# An antibody Fv against the RNase P protein of Candidatus Hepatoplasma crinochetorum

The target is the protein component of ribonuclease P, the enzyme that trims the 5′ ends of precursor tRNAs.

Target sequence: MKKIYSLKNKQLFQKVLSEGKKWYSEYFSIFYLPNDETKIGISIPKKHGDAVFRNKQKRQIKNIIGNFQNLNLIKKNFIIIVKKPFYDLSFEKKEQIIINLLNKFI

Starting Fv: VH: EVQLVESGGGLVQPGGSLRLSCAASGFDIDDYAMHWVRQAPGKGLEWVASIYVEVDLTSYADSVKGRFTISADTSKNTAYLQMNSLRAEDTAVYYCARVIVSDDPEGSRGVFAYWGQGTLVTVSS VL: DIQMTQSPSSLSASVGDRVTITCRASQSIGNGLAWYQQKPGKAPKLLIYSASTLQSGVPSRFSGSRSGTDFTLTISSLQPEDFATYYCQQADKLPLTFGQGTKVEIK

Structure prediction before any mutation:
Amino acid sequence: MKKIYSLKNKQLFQKVLSEGKKWYSEYFSIFYLPNDETKIGISIPKKHGDAVFRNKQKRQIKNIIGNFQNLNLIKKNFIIIVKKPFYDLSFEKKEQIIINLLNKFI
Amino acid sequence: EVQLVESGGGLVQPGGSLRLSCAASGFDIDDYAMHWVRQAPGKGLEWVASIYVEVDLTSYADSVKGRFTISADTSKNTAYLQMNSLRAEDTAVYYCARVIVSDDPEGSRGVFAYWGQGTLVTVSS
Amino acid sequence: DIQMTQSPSSLSASVGDRVTITCRASQSIGNGLAWYQQKPGKAPKLLIYSASTLQSGVPSRFSGSRSGTDFTLTISSLQPEDFATYYCQQADKLPLTFGQGTKVEIK
Repeated sequence: MKKIYSLKNKQLFQKVLSEGKKWYSEYFSIFYLPNDETKIGISIPKKHGDAVFRNKQKRQIKNIIGNFQNLNLIKKNFIIIVKKPFYDLSFEKKEQIIINLLNKFI
Repeated sequence: EVQLVESGGGLVQPGGSLRLSCAASGFDIDDYAMHWVRQAPGKGLEWVASIYVEVDLTSYADSVKGRFTISADTSKNTAYLQMNSLRAEDTAVYYCARVIVSDDPEGSRGVFAYWGQGTLVTVSS
Repeated sequence: DIQMTQSPSSLSASVGDRVTITCRASQSIGNGLAWYQQKPGKAPKLLIYSASTLQSGVPSRFSGSRSGTDFTLTISSLQPEDFATYYCQQADKLPLTFGQGTKVEIK
């Protein structure tokens, strides 16, 4: 995932959580606010595993998002919170689920 | 299967305190926003509080702000509502509820697909 | 806060009747509206979310529609088990708010 699409600002992250629209899917909790640009934050809860596990899962998601062609069309501050059932999926299934997720916001 | 079981209701005097519990099974409470919704006898539904433990997000209705505290113990898969400085108008059946999971990203803070059976709180002198 | 004005407050109907209940939001909520059924002594049961999407296990005689900020729950042919109180709820913004309820009674 290109760095320009990363949501880094702590105050903005908290604003999206508190004021944003929410969507609860089988694999994710999604929070978002409209924006002129696309910014994506990925949260893997600490209780879901140790740092090695969480970093592996985060890298997989970032790789899949980075290959998505139309990221610039989302135009939201967009937070993805990962649920436990996601981790047990094959990489192919994870890829399909994330592609389908992103397409719902274009 | 998702189940929610409330407990801790009862009779309490005005100014008193009570703690409600919502024991969840069939899902991890840290993966969803959990809510308390109340219904006064013969009245409609009123949202009271919500918690999303994963991101430490809590919210309260103005009618209970400063008096009620929502919390959770994820090791027990249980949400709580601590009710202090209780008033007669807090008399209600208290439901805990979990948000829907759907393929539709209609932005919302919660539609409640799962409810417990409720626990009655009566505040009377 | 978003006020949800539900009407009528009660109605009487016979089995087989078409029943229509309306709900108006005080500001735009998009499709962020749900409908619930509640029977005496029971928890509410979700019928419809996203204004028109039927919850799993809910009979197809229930339907929902939206026109701007006006929302409608329709029961196409009322059954004996449908005598209950119905609530709309906006699910777009906190505080989450409910309509006052519509009691559907047997005629």

The site centers on the strand from Lys21 to Tyr24 and neighboring Ser29, Phe31 and Tyr32, bordered by Leu17, Ser18, Lys47, Lys83, Lys104 and Phe105. Binder residues carry H: (heavy) or L: (light) and are numbered sequentially along each chain; unprefixed residues belong to the target.

All structures and binding effects here are computed, with none measured. Each round mutates the baseline, the best design so far, and only an improvement replaces it.

## The heavy-chain loops across the site

Round 1 changes H:Asp31 to Gln and H:Ser102 to Arg. The aspartate rests on Lys83, and both residues hydrogen-bond through backbone, to Ser29 and to Trp23 and Tyr24 respectively. The predicted effect is neutral. Those bonds survive, probably because they depend little on the side chain, while H:Gln31 adds a bond to Lys83 and H:Arg102 lies against Trp23.

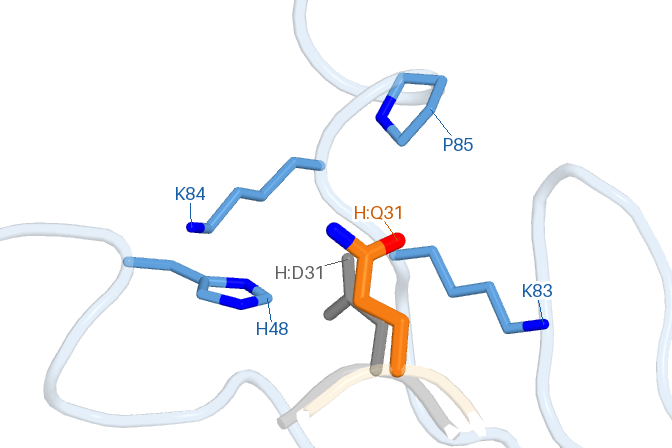
H:Asp31 to Gln near Lys83 and Lys84, with the old side chain gray, the new one orange and target residues blue. Each close-up shows one of several predicted models, with close polar atoms joined by dashes; a bond that most other predictions lack is treated as absent in the text.

Round 2 changes H:Pro105 to Phe and H:Gly107 to Tyr. The proline nestles against Trp23, Lys104 and Phe105, and both backbones bond to Tyr32. This variant is predicted to perform far worse than the baseline. It has no reliable pose; proline and glycine may shape CDR-H3 in ways that bulky aromatics cannot.

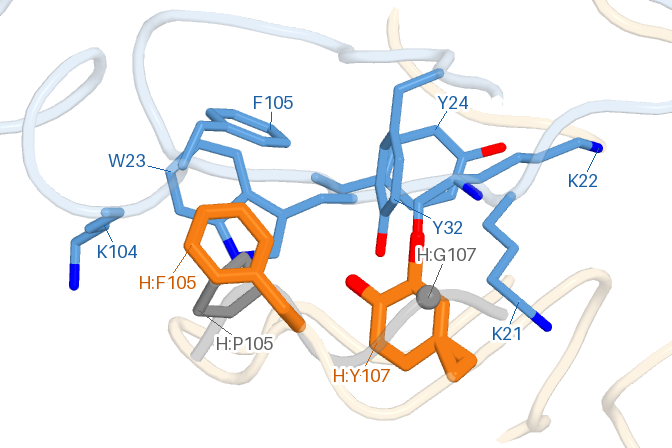
H:Pro105 to Phe and H:Gly107 to Tyr, with Trp23, Tyr32, Lys104 and Phe105.

Round 3 changes H:Glu54 to Asp and H:Ser102 to Asp, altering residues that touch Pro45 and the Trp23–Tyr24 stretch. The binder ends up binding worse in the model. H:Asp102 keeps its bonds, but H:Asp54 moves to Ile81, H:Asp30 trades Lys47 for Lys84, and H:Tyr52 leaves Ser29. That rearrangement may outweigh the added negative charge.

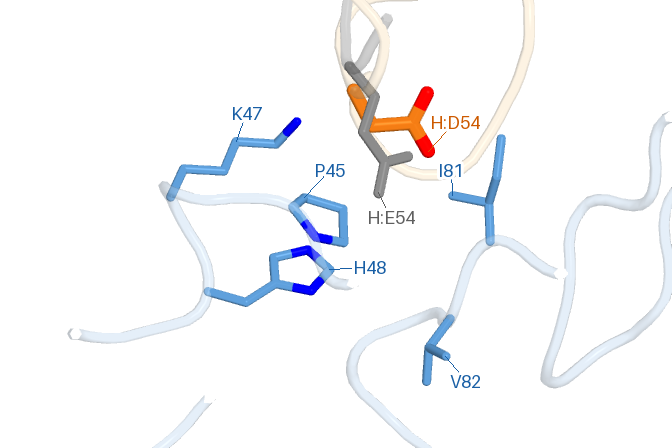
H:Glu54 to Asp beside Pro45, Lys47 and Ile81.

Round 4 changes H:Tyr52 to His and H:Gly107 to Lys. The tyrosine contacts Tyr24, Ser29, Phe31 and Ile81, and the glycine bonds to Tyr32. No real effect is predicted. H:Lys107 finds no lasting partner, while H:His52 keeps Phe31 and hydrogen-bonds to Tyr24, perhaps offsetting the lost packing.

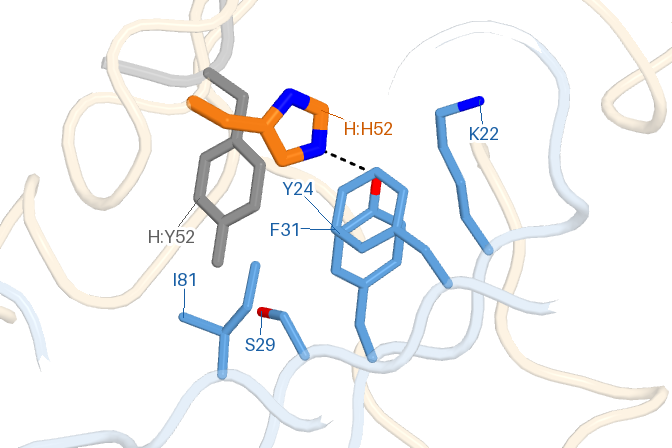
H:Tyr52 to His among Tyr24, Ser29, Phe31 and Ile81.

## Around Lys22 and Tyr24

Round 5 changes H:Tyr32 to Val and H:Ala33 to Glu, where the old residues lean on Lys83 and Tyr24 respectively. The variant performs better in the model and becomes the baseline. H:Val32 only grazes the target, but H:Glu33 forms a salt bridge with Lys22 and a hydrogen bond with Tyr24. H:Glu54 also pairs with Lys47. The new charge pairing is a likely cause, though neither mutation is tested alone.

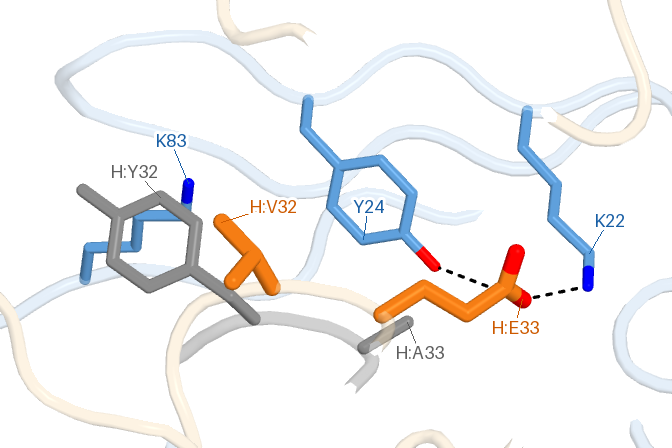
H:Ala33 to Glu and H:Tyr32 to Val, with Lys22, Tyr24 and Lys83.

Round 6 changes H:Asp28 to Val and H:Arg109 to Ser. In this baseline the aspartate has no stable contact; the arginine bonds to the backbone of Ser18 and Gly20, touches Lys21 and sits near Lys22. The binder is predicted to bind better, and both mutations carry forward. H:Val28 stays unengaged and H:Ser109 settles against Lys22, so relief of repulsion between positive charges is a plausible explanation.

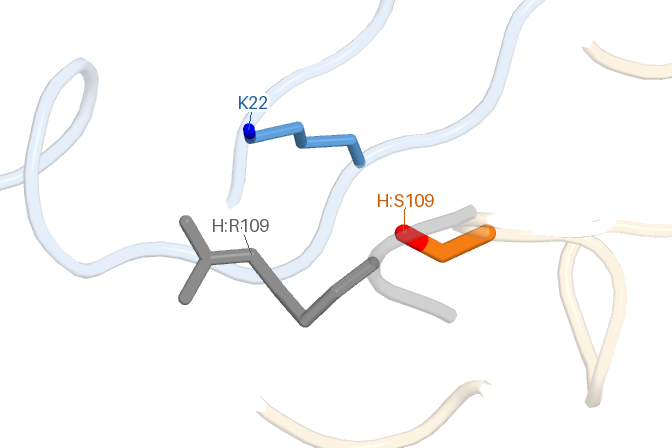
H:Arg109 to Ser beside Lys22, with the old binder laid onto the new pose.

Round 7 changes H:Asp31 to Asn and H:Glu33 to Asp. The first engages Ser29 and Lys83, the second Lys22 and Tyr24. The predicted effect is strongly unfavorable. Both replacements keep their partners, so the contacts explain little, although H:Asp30 stops packing on Lys47. The lost charge at H:31 or shorter reach at H:33 may matter.

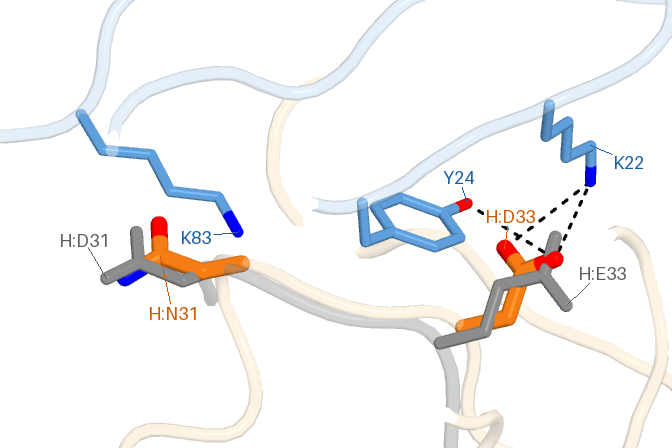
H:Asp31 to Asn and H:Glu33 to Asp, with Lys22, Tyr24 and Lys83.

Round 8 changes H:Asp30 to Trp and H:Pro105 to Met. The aspartate pairs with Lys47, and the proline sits against Trp23, Lys104 and Phe105. The variant performs far worse in the model. H:Trp30 touches Lys47 without a salt bridge, and H:Met105 exchanges Lys104 for Tyr32. Losing either the charge pair or proline's rigidity could be responsible.

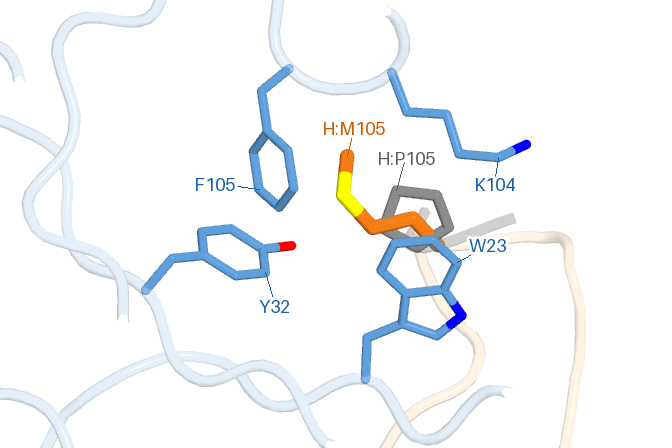
H:Pro105 to Met among Trp23, Tyr32, Lys104 and Phe105.

Round 9 changes only H:Glu33 to Trp, replacing the partner of Lys22 and Tyr24. Predicted binding ends up far worse. Tryptophan still bonds to Tyr24 and reaches Phe31, but the salt bridge disappears, and H:Tyr52 and H:Val101 lose their packing on Tyr24. The ring apparently crowds its neighbors while leaving the lysine without this countercharge.

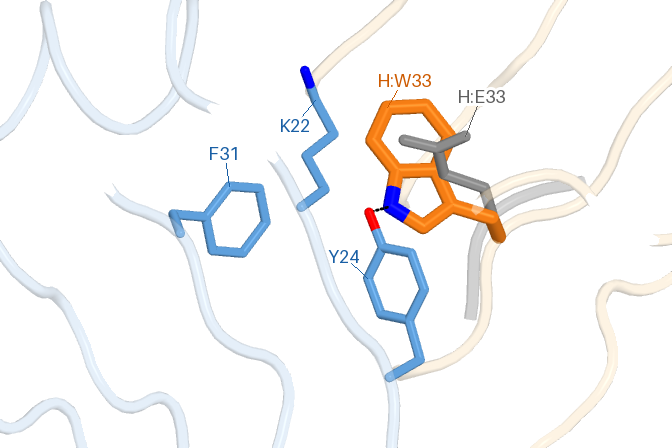
H:Glu33 to Trp beside Lys22, Tyr24 and Phe31.

## CDR-H2 and CDR-H3

Round 10 changes H:Glu54 to Ser and H:Asp103 to Asn. The glutamate touches Pro45 and pairs with Lys47; the aspartate has a backbone bond to Lys104. The computed effect is strongly unfavorable. The Pro45 and Lys104 contacts remain, but this salt bridge to Lys47 is gone. Removing acids beside lysines probably weakens the attraction.

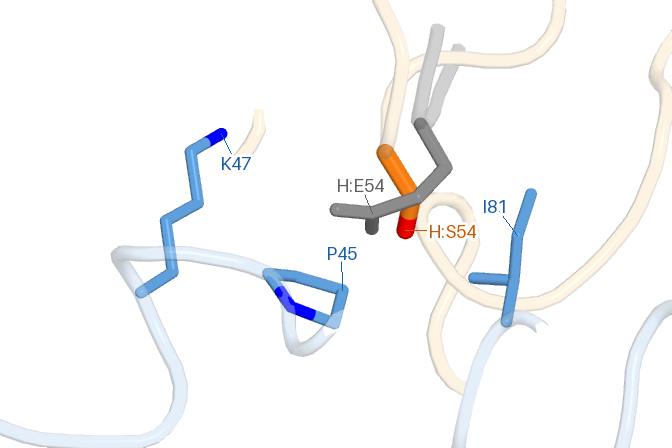
H:Glu54 to Ser near Pro45, Lys47 and Ile81.

Round 11 changes H:Leu57 to Lys and H:Val101 to Ile. Leucine rests on Ser18, and valine on Tyr24 and Ser25. The variant is predicted to perform on par with the baseline. H:Ile101 keeps the same packing. H:Lys57 bonds to the backbone of Leu17 and Ser18 but approaches Lys22, so gain and repulsion may cancel.

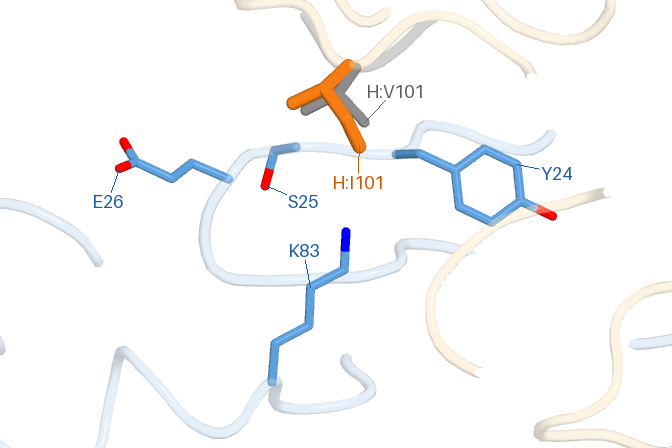
H:Val101 to Ile beside Tyr24, Ser25 and Glu26.

Round 12 changes H:Pro105 to Val and H:Ser108 to Phe. The proline spans Trp23, Lys104 and Phe105, while the serine just brushes Trp23. The binder ends up with weaker predicted binding. H:Val105 retains only Trp23, and H:Phe108 hardly reaches Lys22, suggesting that the loop gives up packing for little return.

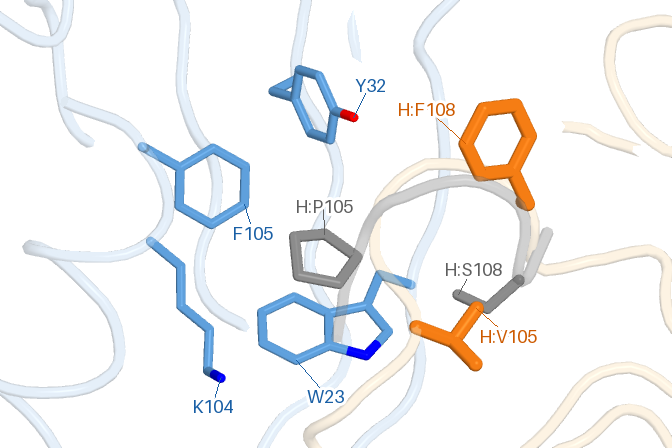
H:Pro105 to Val and H:Ser108 to Phe, with Trp23, Tyr32, Lys104 and Phe105.

Round 13 changes H:Glu33 to Ile and H:Ile100 to Tyr. The glutamate holds Lys22 and Tyr24; the isoleucine only skims Tyr24. The prediction is strongly unfavorable, and the pose is too uncertain to read. Isoleucine cannot make the glutamate's polar bonds, though the tyrosine may also contribute to the loss.

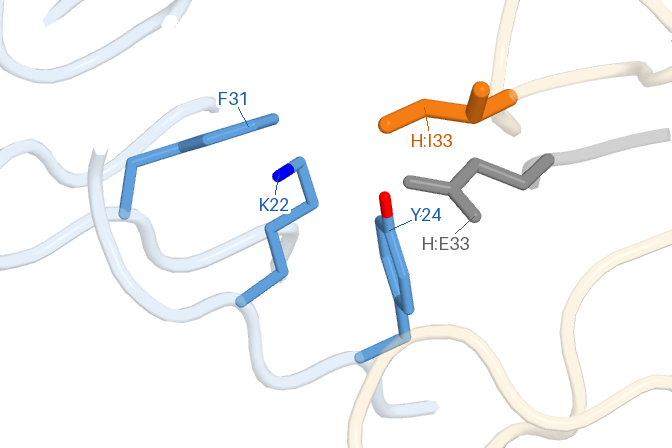
H:Glu33 to Ile, with Lys22, Tyr24 and Phe31.

Round 14 changes H:Ile100 to Asn and H:Ser108 to Ile, both marginal contacts, with Tyr24 and Trp23 respectively. The variant performs far worse in the model. The replacements remain peripheral, and H:Ser102 loses a hydrogen bond to Trp23. That hardly explains so large a drop; these positions may instead support the loop's shape.

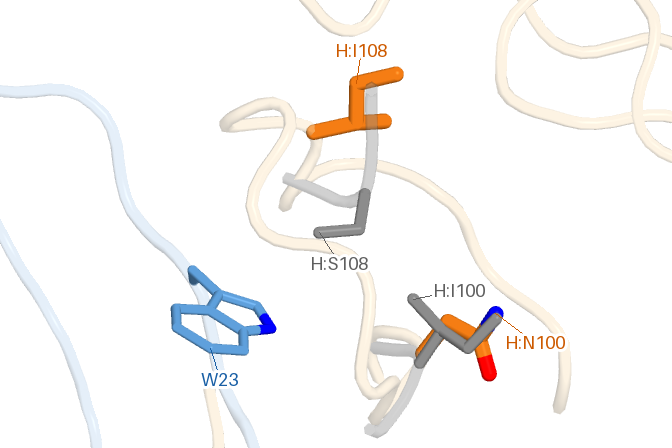
H:Ser108 to Ile and H:Ile100 to Asn, with Trp23.

## Side chains along CDR-H3

Round 15 changes only H:Val99 to Asp, at a position that packs against Tyr24. The binder is expected to bind better, and this becomes the baseline. H:Asp99 stays on Tyr24, H:Val32 joins it, and H:Ser102 loses a bond to Trp23. No new salt bridge appears, so the gain may reflect general attraction to the lysine-rich surface.

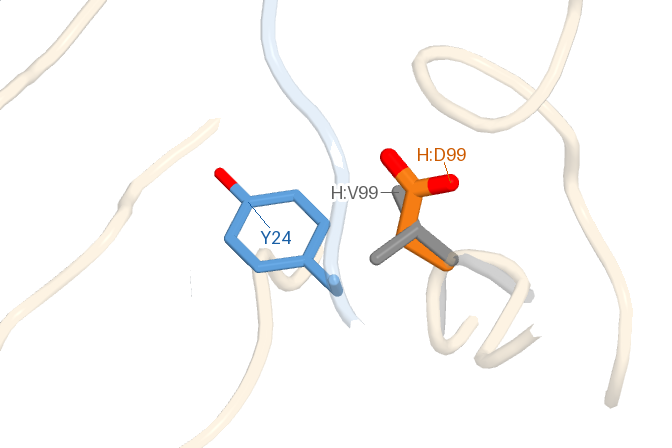
H:Val99 to Asp against Tyr24.

Round 16 changes only H:Ser108 to Lys; the serine now packs against Trp23. The predicted effect is unfavorable. The lysine leaves Trp23 and scarcely meets Lys22, although H:Ser109 gains a backbone bond there. Since the Phe and Ile variants also lose ground, size may matter as well as charge.

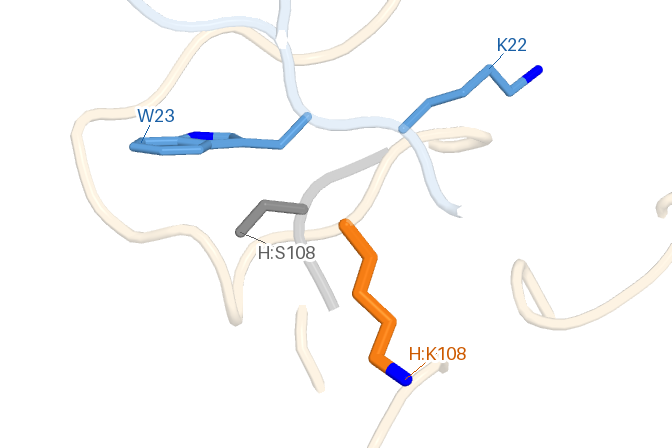
H:Ser108 to Lys near Lys22 and Trp23.

Round 17 changes H:Asp30 to Gly and H:Asp99 to Leu, replacing partners of Lys47 and Tyr24. The variant is predicted to perform far worse than the baseline. H:Gly30 loses the salt bridge and most contact with Lys47. H:Leu99 still packs on Tyr24, which points to lost negative charge at one or both positions.

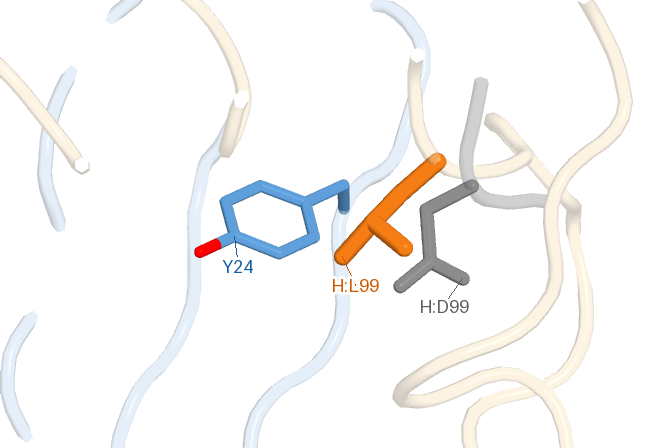
H:Asp99 to Leu against Tyr24.

## The interface as a whole

The best design comes from round 15. It carries H:Asp28 to Val, H:Tyr32 to Val, H:Ala33 to Glu, H:Val99 to Asp and H:Arg109 to Ser, and is predicted to bind far better than the start, with a confidently modelled interface.

Final Fv: VH: EVQLVESGGGLVQPGGSLRLSCAASGFVIDDVEMHWVRQAPGKGLEWVASIYVEVDLTSYADSVKGRFTISADTSKNTAYLQMNSLRAEDTAVYYCARDIVSDDPEGSSGVFAYWGQGTLVTVSS VL: DIQMTQSPSSLSASVGDRVTITCRASQSIGNGLAWYQQKPGKAPKLLIYSASTLQSGVPSRFSGSRSGTDFTLTISSLQPEDFATYYCQQADKLPLTFGQGTKVEIK

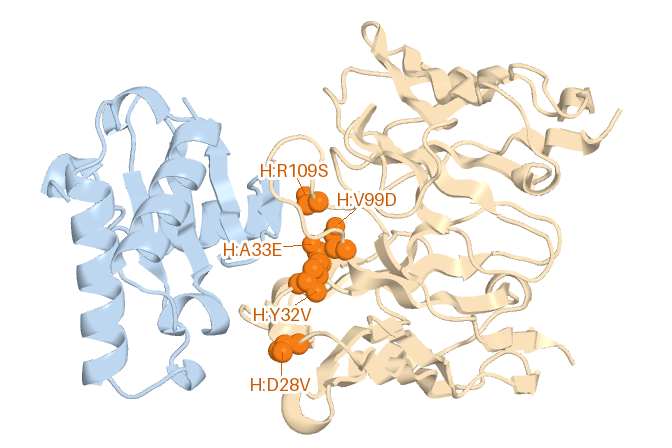
The final complex, with the target pale blue, the binder pale orange and side chains that differ from the start as orange spheres.

The predictions favor acids facing the target's lysines: H:Glu33 at Lys22, and H:Asp30 and H:Glu54 at Lys47. L:Asp92 also pairs with Lys21, but is never varied. Around Tyr24, they favor Asp at H:99, a small branched hydrophobe at H:101 and a ring such as Tyr or His at H:52. In the rest of CDR-H3, they favor Pro at H:105 against Trp23, Lys104 and Phe105, and small serines at H:108 and H:109, while the backbone-bonded H:102 appears more tolerant.

They disfavor removing or shortening the interface acids, bulk at H:33 or H:108, replacing H:Pro105 or H:Ile100, and uncompensated positive charge near Lys22. Most of these preferences come from paired mutations; only those at H:33, H:99 and H:108 have support from single changes.